# Designing a minibinder against an aldehyde-activating protein

A tryptophan on one of the target's strands is the landmark of this site, offering a broad ring to lean against and an indole NH for hydrogen bonding. The target is an aldehyde-activating protein from Gammaproteobacteria, and the binder is an 87-residue minibinder. Nothing here is measured: structures and binding outcomes alike are computed.

Target sequence: MMKGECVCGEVKFTITGDTSQIIVCHCSTCRKATGAGGVPIIIASNQIFHWDSGVDSIRSWDAPVGEWTTNFCTVCGSPLPRANDADSMAIPAGLITLGGDDLKVEHHIYSSDKPAWEEFGDAGMVHPQAFGSGCSER

Starting binder: QRRLKMLLQVQIDEDGEIYNPLLYDAKGRARKLTPEEARELLRQAAERAAALGQPLEAAESPDLRASVTRFEVEGKPRENITVAIFQ

Here is the predicted structure of the unmutated complex.
Amino acid sequence: MMKGECVCGEVKFTITGDTSQIIVCHCSTCRKATGAGGVPIIIASNQIFHWDSGVDSIRSWDAPVGEWTTNFCTVCGSPLPRANDADSMAIPAGLITLGGDDLKVEHHIYSSDKPAWEEFGDAGMVHPQAFGSGCSER
Amino acid sequence: QRRLKMLLQVQIDEDGEIYNPLLYDAKGRARKLTPEEARELLRQAAERAAALGQPLEAAESPDLRASVTRFEVEGKPRENITVAIFQ
């Protein structure tokens, strides 16, 4: 069981089961959206994720051009969990405040976009572009 | 191939009160719903599931998928309901 929240604590959520391990996205959009060299994300089935409080403070922002959408807390600006697809949520792993001590970085995606000062301290698989790009089929 | 049209996330307690209602569009944009909007979407989803002989909590079809999980808030039971509608 894991729990997470935004910086101000207005938005809270719970994860009741097993998630993916951590995937770090280094694409330029993720870097700009967070100010970090990469964003650690976990994927949770909709069946194990629920909001505890503060959904009135969730807002989405669309880039005027392109396909980028962010969810954020209107009180503190924290990036928030968002729908990944019909079945799952994508959760910034840095929001977890309870549990998750056994999570490990398993993958780095869009690593070709990482900033030059970023070094990986983990044994995660490195993908130059999208998931699996380093193992492209021929 | 199914494209997601919208995703409803909502919680309901034993008395029928709605909590934390959100609707996500195909791009993942979240919009808060009123309780009335959420109840209407749940009713429509349940009607579609019933037309296929399925309870909402186990609904699975080309245009609808739903799940229900149970949890507690301050000792009071609540259901977390997710409904995916496809186009």
């Amino acid at each position: 069981m894991m729990k997470g929240e935004c910086v101000c604590g207005e938005v809270k959520f719970t994860i009741t089961g097993d998630t993916s391990q951590i995937i770090v996205c280094h694409c330029s959009t993720c870097r700009k959206a967070t100010g970090a060299g990469g964003v650690p994300i976990i994927i949770a089935s909709n069946q194990i994720f629920h909001w505890d409080s503060g959904v009135d403070s969730i807002r989405s922002w669309d880039a005027p051009v392109g396909e980028w959408t962010t969810n954020f807390c209107t009180v503190c600006g924290s990036p928030l969990p968002r729908a990944n697809d019909a079945d799952s949520m994508a959760i910034p792993a840095g929001l977890i405040t309870l549990g998750g001590d056994d999570l490990k970085v398993e993958h780095h995606i869009y690593s070709s976009d990482k900033p030059a000062w970023e070094e990986f301290g983990d044994a995660g698989m490195v993908h130059p572009q999208a998931f699996g790009s380093g193992c492209s089929e021929r | 191939q199914r494209r997601l049209k919208m995703l409803l996330q909502v919680q309901i307690d034993e008395d029928g009160e709605i909590y934390n209602p959100l609707l996500y569009d195909a791009k993942g944009r979240a919009r808060k719903l009123t309780p009335e909007e959420a109840r209407e979407l749940l009713r429509q989803a349940a009607e579609r599931a019933a037309a296929l002989g399925q309870p909402l909590e186990a609904a699975e079809s080309p245009d609808l998928r739903a799940s229900v999980t149970r949890f507690e808030v301050e000792g009071k039971p609540r259901e977390n309901i997710t409904v995916a509608i496809f186009q």

Each round makes one or more swaps in the parent sequence, meaning the best design so far.

## Round 1: Q11V

The Q11V variant looks like a far worse predicted binder than the parent sequence. Binder Q11, on the first strand, hydrogen bonds to the backbone of target W51. Valine's short, nonpolar side chain cannot do that, which may be why the variant has no reliable modelled placement.

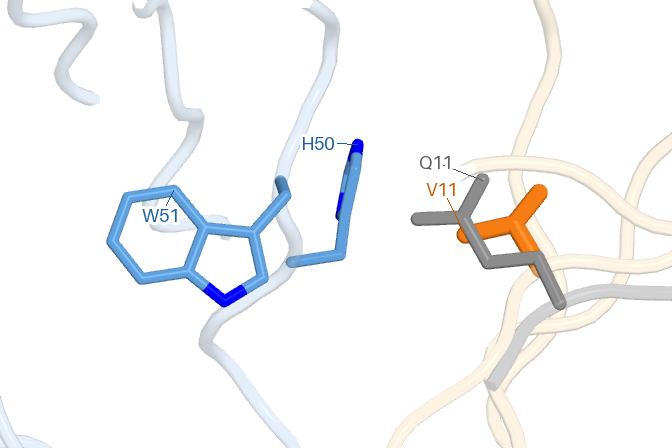
Q11V beside target H50 and W51, with the old side chain gray, the new one orange and target residues blue. Throughout, dashed lines are the polar contacts of just the one model drawn; the description keeps to bonds found in a majority of the models.

## Round 2: Q9A/L22A

The thing to know about Q9A/L22A is that it greatly weakens the predicted interaction. Binder Q9 hydrogen bonds to target W51, while binder L22 rests against target W51 and V55. Alanines would strip away both polar and hydrophobic support, and the variant no longer docks convincingly. Either swap could be responsible.

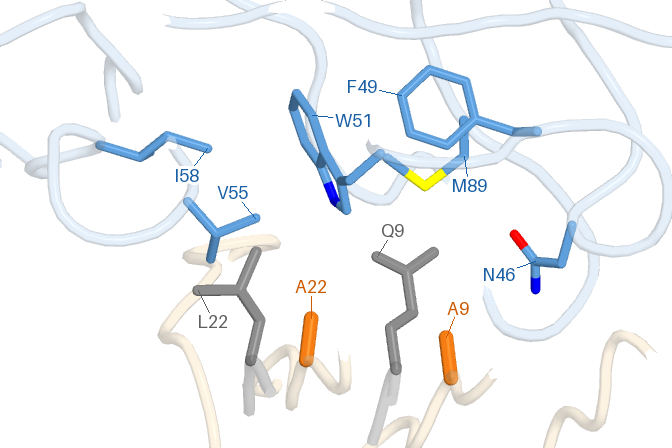
Q9A/L22A with target W51, V55 and neighboring residues.

## Round 3: R65Y

Checked R65Y in silico; it looks like a major downgrade. Binder R65, on the fifth strand, forms a salt bridge with D87 in a target loop. With tyrosine there, the complex becomes uncertain, plausibly because a neutral ring cannot replace the charge pairing.

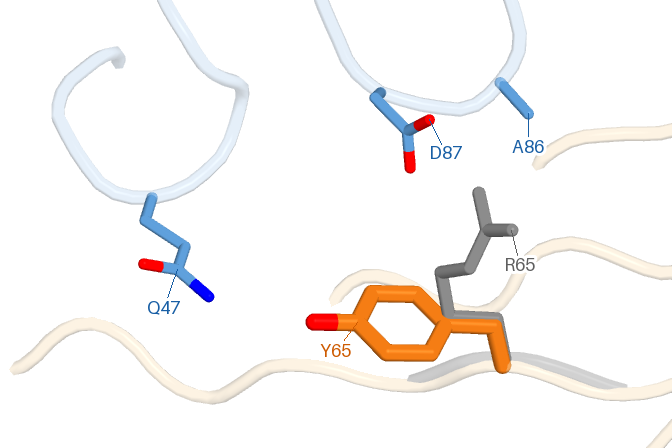
R65Y laid onto the earlier design's pose, near target Q47, A86 and D87.

## Round 4: T82M/A84D

The T82M/A84D variant is predicted to bind far worse than the parent sequence. On the binder's sixth strand, T82 sits against target N46 and A84 grazes target A86. Methionine may be too long, or aspartate unwelcome near target D87, but without a trustworthy model of this complex both are guesses.

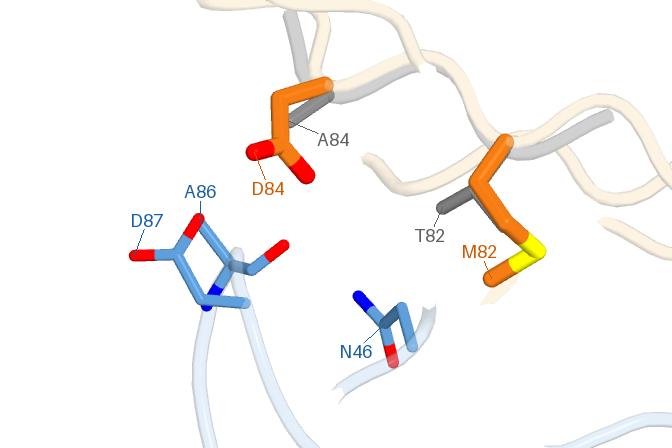
T82M/A84D laid onto the earlier design's pose, near target N46, A86 and D87.

## Round 5: G28S/K32P

The thing to know about G28S/K32P is that it greatly strengthens the modelled interaction. On the binder's fourth strand, K32 gives up a salt bridge with target D56, and proline nestles against target V55, D56 and R59. Binder S28 adds glancing contact with target R82 and A83. Elsewhere, binder L22 reaches target I58 and binder Y24 reaches target R82.

A compact, rigid ring may suit this patch better than a flexible lysine, although the credit belongs to the pair. Both swaps enter the parent sequence.

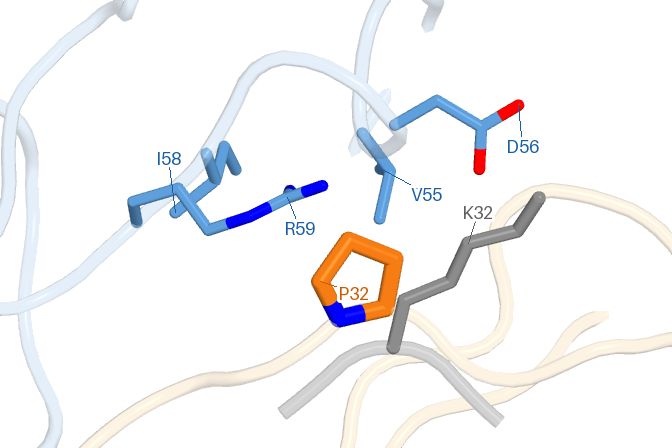
K32P with target V55, D56, I58 and R59.

## Round 6: N20Y/N80Y

Checked in silico, N20Y/N80Y looks like a downgrade. In a binder loop, Y20 extends contact to target D52 and S53 and shifts its hydrogen bond from the backbone of W51 to that of D52. Binder Y80 lies against target F49 and H50 but loses asparagine's bond to the F49 backbone. The added surface apparently does not repay what is disturbed, so both asparagines stay.

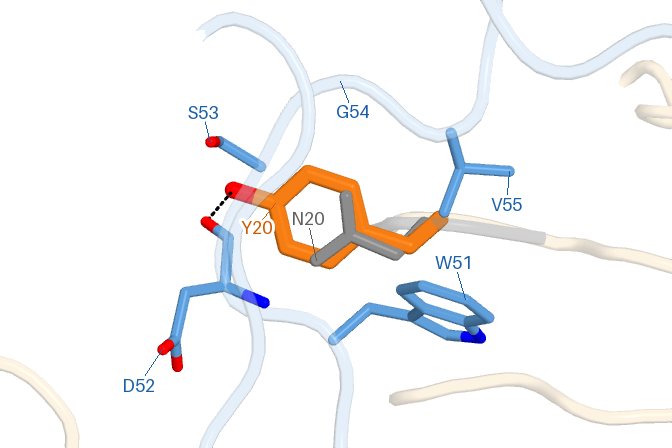
N20Y along target residues W51 through V55.

## Round 7: L7R/K27R

The L7R/K27R variant is expected to bind worse than the parent sequence. Where leucine makes only light contact, binder R7 hydrogen bonds to target N46 and the backbones of D85 and S88. Binder R27 adds a salt bridge with target D62, while binder L22 loses target I58. The contacts alone do not explain the drop; desolvating and ordering the arginines may cost more than they return.

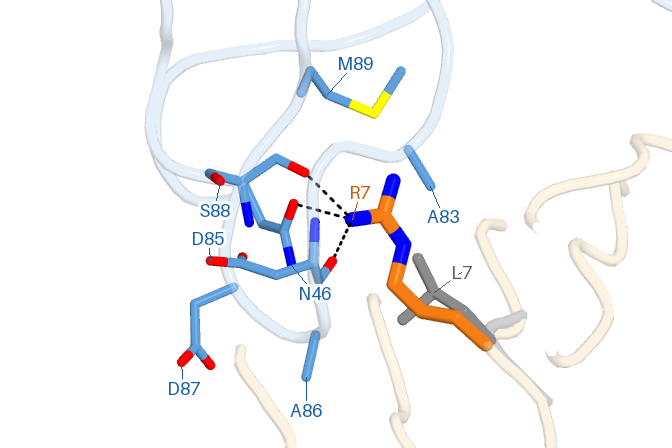
L7R among target N46, A83, D85, A86 and S88.

## Round 8: N80Q

The thing to know about N80Q is that it weakens the predicted interaction. Binder Q80 keeps both the bond to the target F49 backbone and the contact with H50. Despite gains elsewhere, binder N20 loses its bond to target W51 and binder L22 leaves target I58. One extra methylene may be enough to shift how the binder sits.

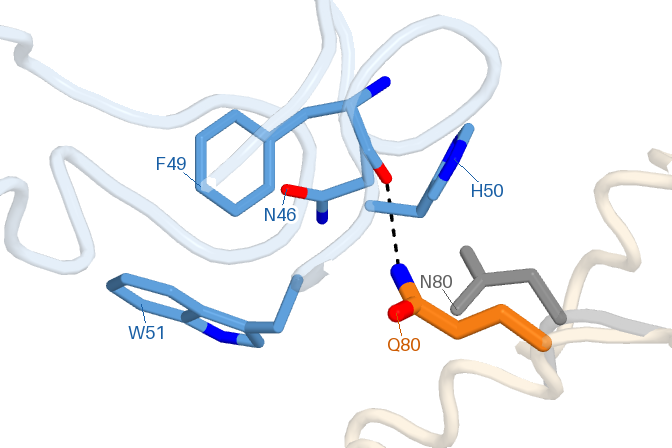
N80Q with target N46, F49, H50 and W51.

## Round 9: F71Y

Checked F71Y in silico; it looks like a step down. On the binder's fifth strand, either ring rests on target H50, and tyrosine adds a hydrogen bond to the target W51 backbone. Binder L22 again loses target I58. A hydroxyl must shed water to bond at an interface, so the new bond may bring no net benefit.

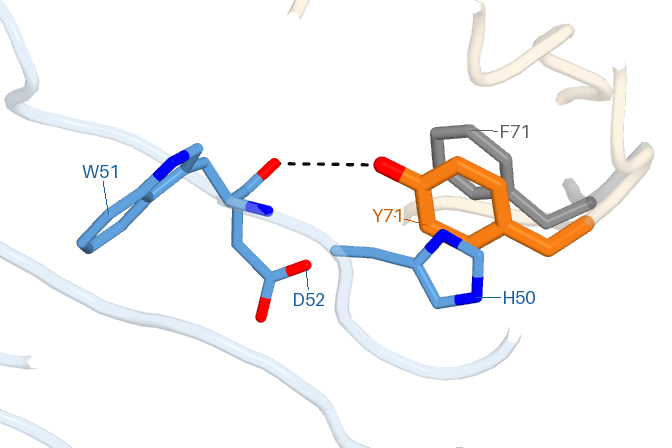
F71Y beside target H50, W51 and D52.

## Round 10: L64I/V73F

The L64I/V73F variant looks like a better predicted binder than the parent sequence. Neither original residue on the binder's fifth strand touches the target consistently, and nor does I64. The larger F73, however, reaches target D52. That makes phenylalanine the likelier contributor, though it is not tested alone. Both swaps are carried forward.

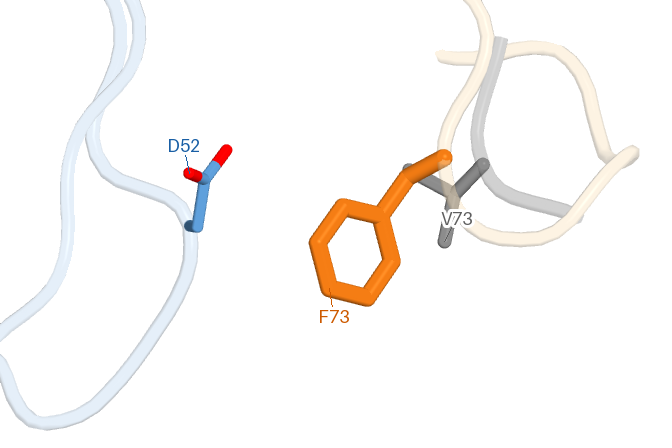
V73F next to target D52.

## Round 11: S28G/P32K

The thing to know about S28G/P32K is that it sharply weakens the computed interaction. Reverting binder S28 loses a backbone hydrogen bond it now makes with target N71. Binder K32 engages only target D56, where proline also covers V55 and R59. This supports round 5 in a new background, still without separating the two swaps.

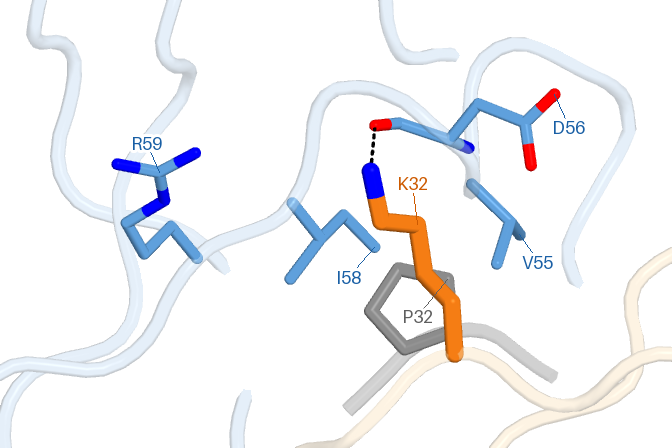
P32K with target V55, D56, I58 and R59.

## Round 12: Q11Y

Checked in silico, Q11Y looks like a large downgrade. Binder Y11 still hydrogen bonds to the target W51 backbone and adds contact with H50 and W51, but binder N20 stops resting against that tryptophan. Since valine also fares badly here, glutamine's slim shape and polar tip may both matter.

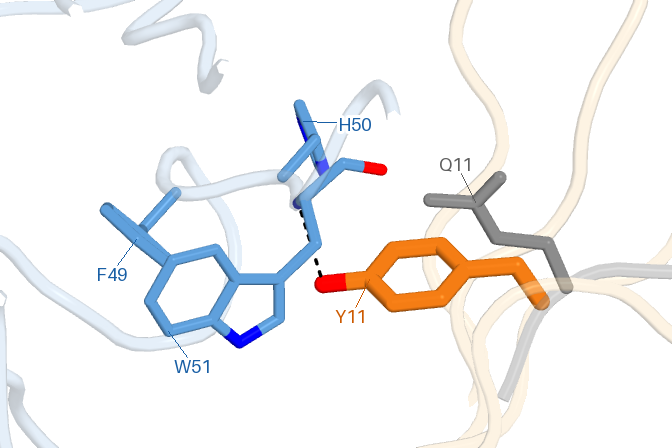
Q11Y beside target F49, H50 and W51.

## Round 13: N20Y/A30M

The N20Y/A30M variant is modelled as a worse binder than the parent sequence. Binder Y20 again moves its hydrogen bond from target W51 to D52. Binder M30 keeps its backbone bonds to target S60 and N71 and adds packing against I58 and N71, while binder N80 loses target H50. Tyrosine at binder position 20 is the shared suspect with round 6, but neither round isolates it.

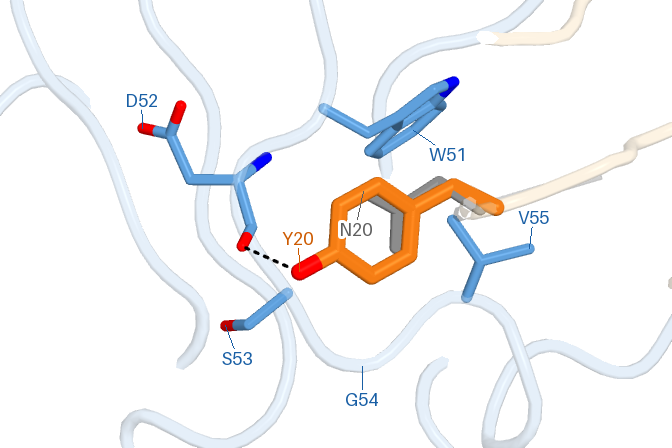
N20Y with target W51, D52, S53 and V55.

## Round 14: F71Y/F73E

The thing to know about F71Y/F73E is that it severely weakens the predicted interaction. Binder Y71 stays against target H50, but binder E73 puts a negative charge beside target D52 in place of a ring. F71Y is already unfavorable alone, and repulsion together with lost packing probably deepens the drop.

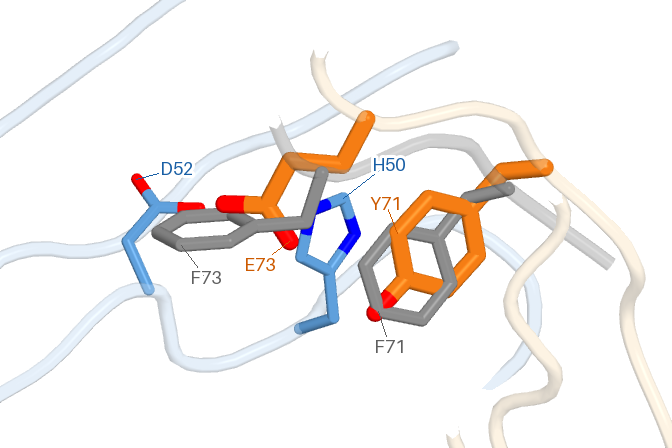
F71Y/F73E with target H50 and D52.

## Round 15: F86A

Checked F86A in silico; it looks like an upgrade. Binder F86, on the sixth strand, presses against target A86, which the new alanine only brushes. Binder R2 now gains a backbone-to-backbone hydrogen bond with target A86 and a salt bridge with target D87, and binder L4 meets target D85.

Removing the ring seems to let the binder's N-terminus settle onto this loop. That apparently outweighs losing the bonds from binder N20 and A30 to target W51 and S60, and binder T82's contact with target N46. F86A joins the parent sequence.

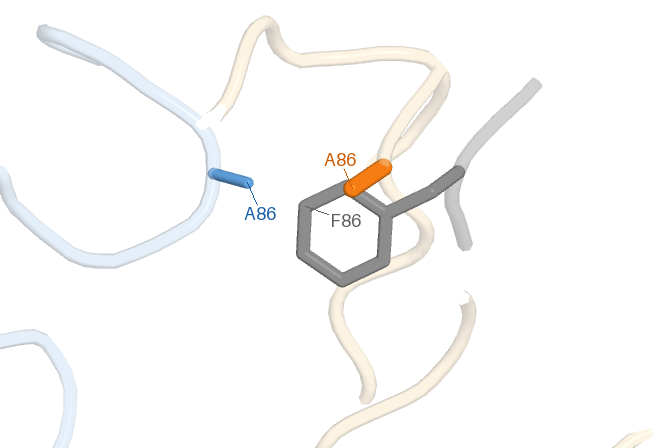
F86A near target A86, with the old binder laid onto the new pose.

## Round 16: R2G/P32I

The R2G/P32I variant looks like a far worse predicted binder than the parent sequence. Binder G2 lets go of target A86 and D87, perhaps because glycine is both uncharged and very flexible. Binder I32 keeps target D56 but loses proline's current contacts with V55 and I58. Two patches suffer at once, so the blame cannot be divided.

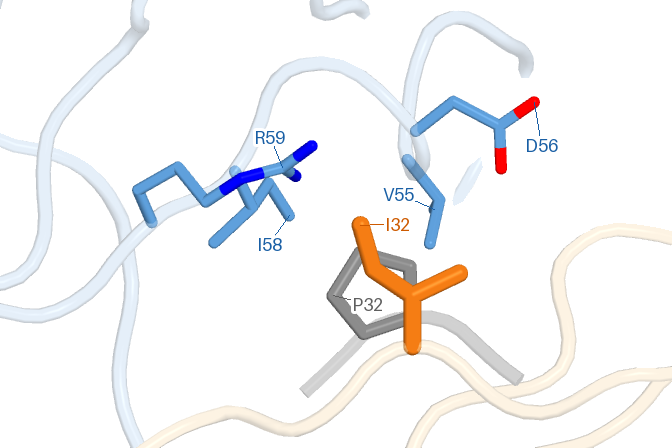
P32I with target V55, D56, I58 and R59.

## Round 17: Q1E/R65P

The thing to know about Q1E/R65P is that it greatly weakens the modelled interaction. Binder E1 loses glutamine's contact with target D85, and binder P65 cannot form the salt bridge to target D87. Binder R2 also loses its bonds to that loop. Adding an acid and removing a base both seem ill suited to an acidic patch, and proline may also distort this strand.

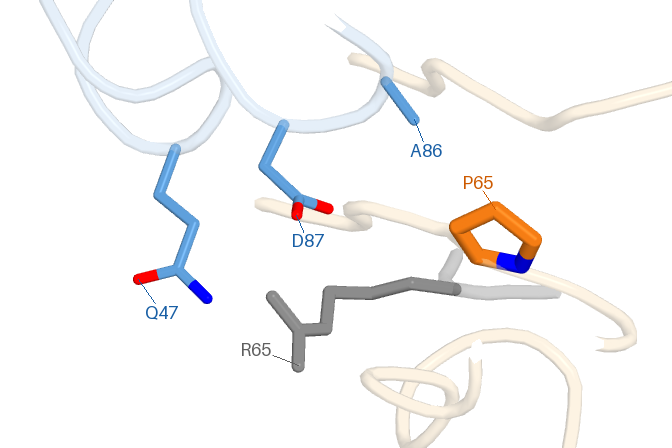
R65P near target Q47, A86 and D87.

## The final design and what this target wants

The best design comes from round 15. It carries G28S/K32P/L64I/V73F/F86A and is predicted to bind far better than the start, with a confidently modelled interface.

Final binder: QRRLKMLLQVQIDEDGEIYNPLLYDAKSRARPLTPEEARELLRQAAERAAALGQPLEAAESPDIRASVTRFEFEGKPRENITVAIAQ

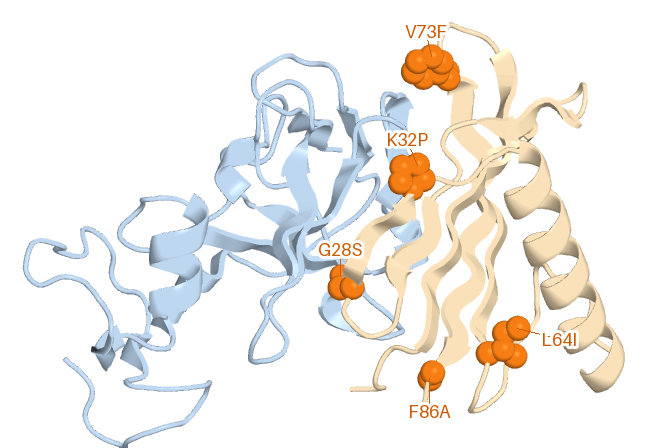
The final complex, with the target pale blue, the binder pale orange and side chains that differ from the start as orange spheres.

Around target W51, the predictions favor slim amides at binder Q9, Q11 and N20, with hydrophobic L22 covering the tryptophan and target V55. Next door, they favor binder F71 and N80 against target H50, and an uncharged ring at binder position 73 against target D52.

At the target's acidic D85–D87 stretch, they favor arginines at binder positions 2 and 65, plus a small side chain at binder position 86. Along the binder's fourth strand, they favor S28 and P32 together, the serine backbone bonding to target N71 and the proline fitting against target V55, D56 and I58.

The predictions argue against acids facing the target's aspartates, against trimming the side chains around target W51, and against enlarging the binder's amides at positions 11 and 80, and probably 20. An extra contact is not enough reason to keep a swap, since several variants gain hydrogen bonds or packing and are still predicted to bind worse.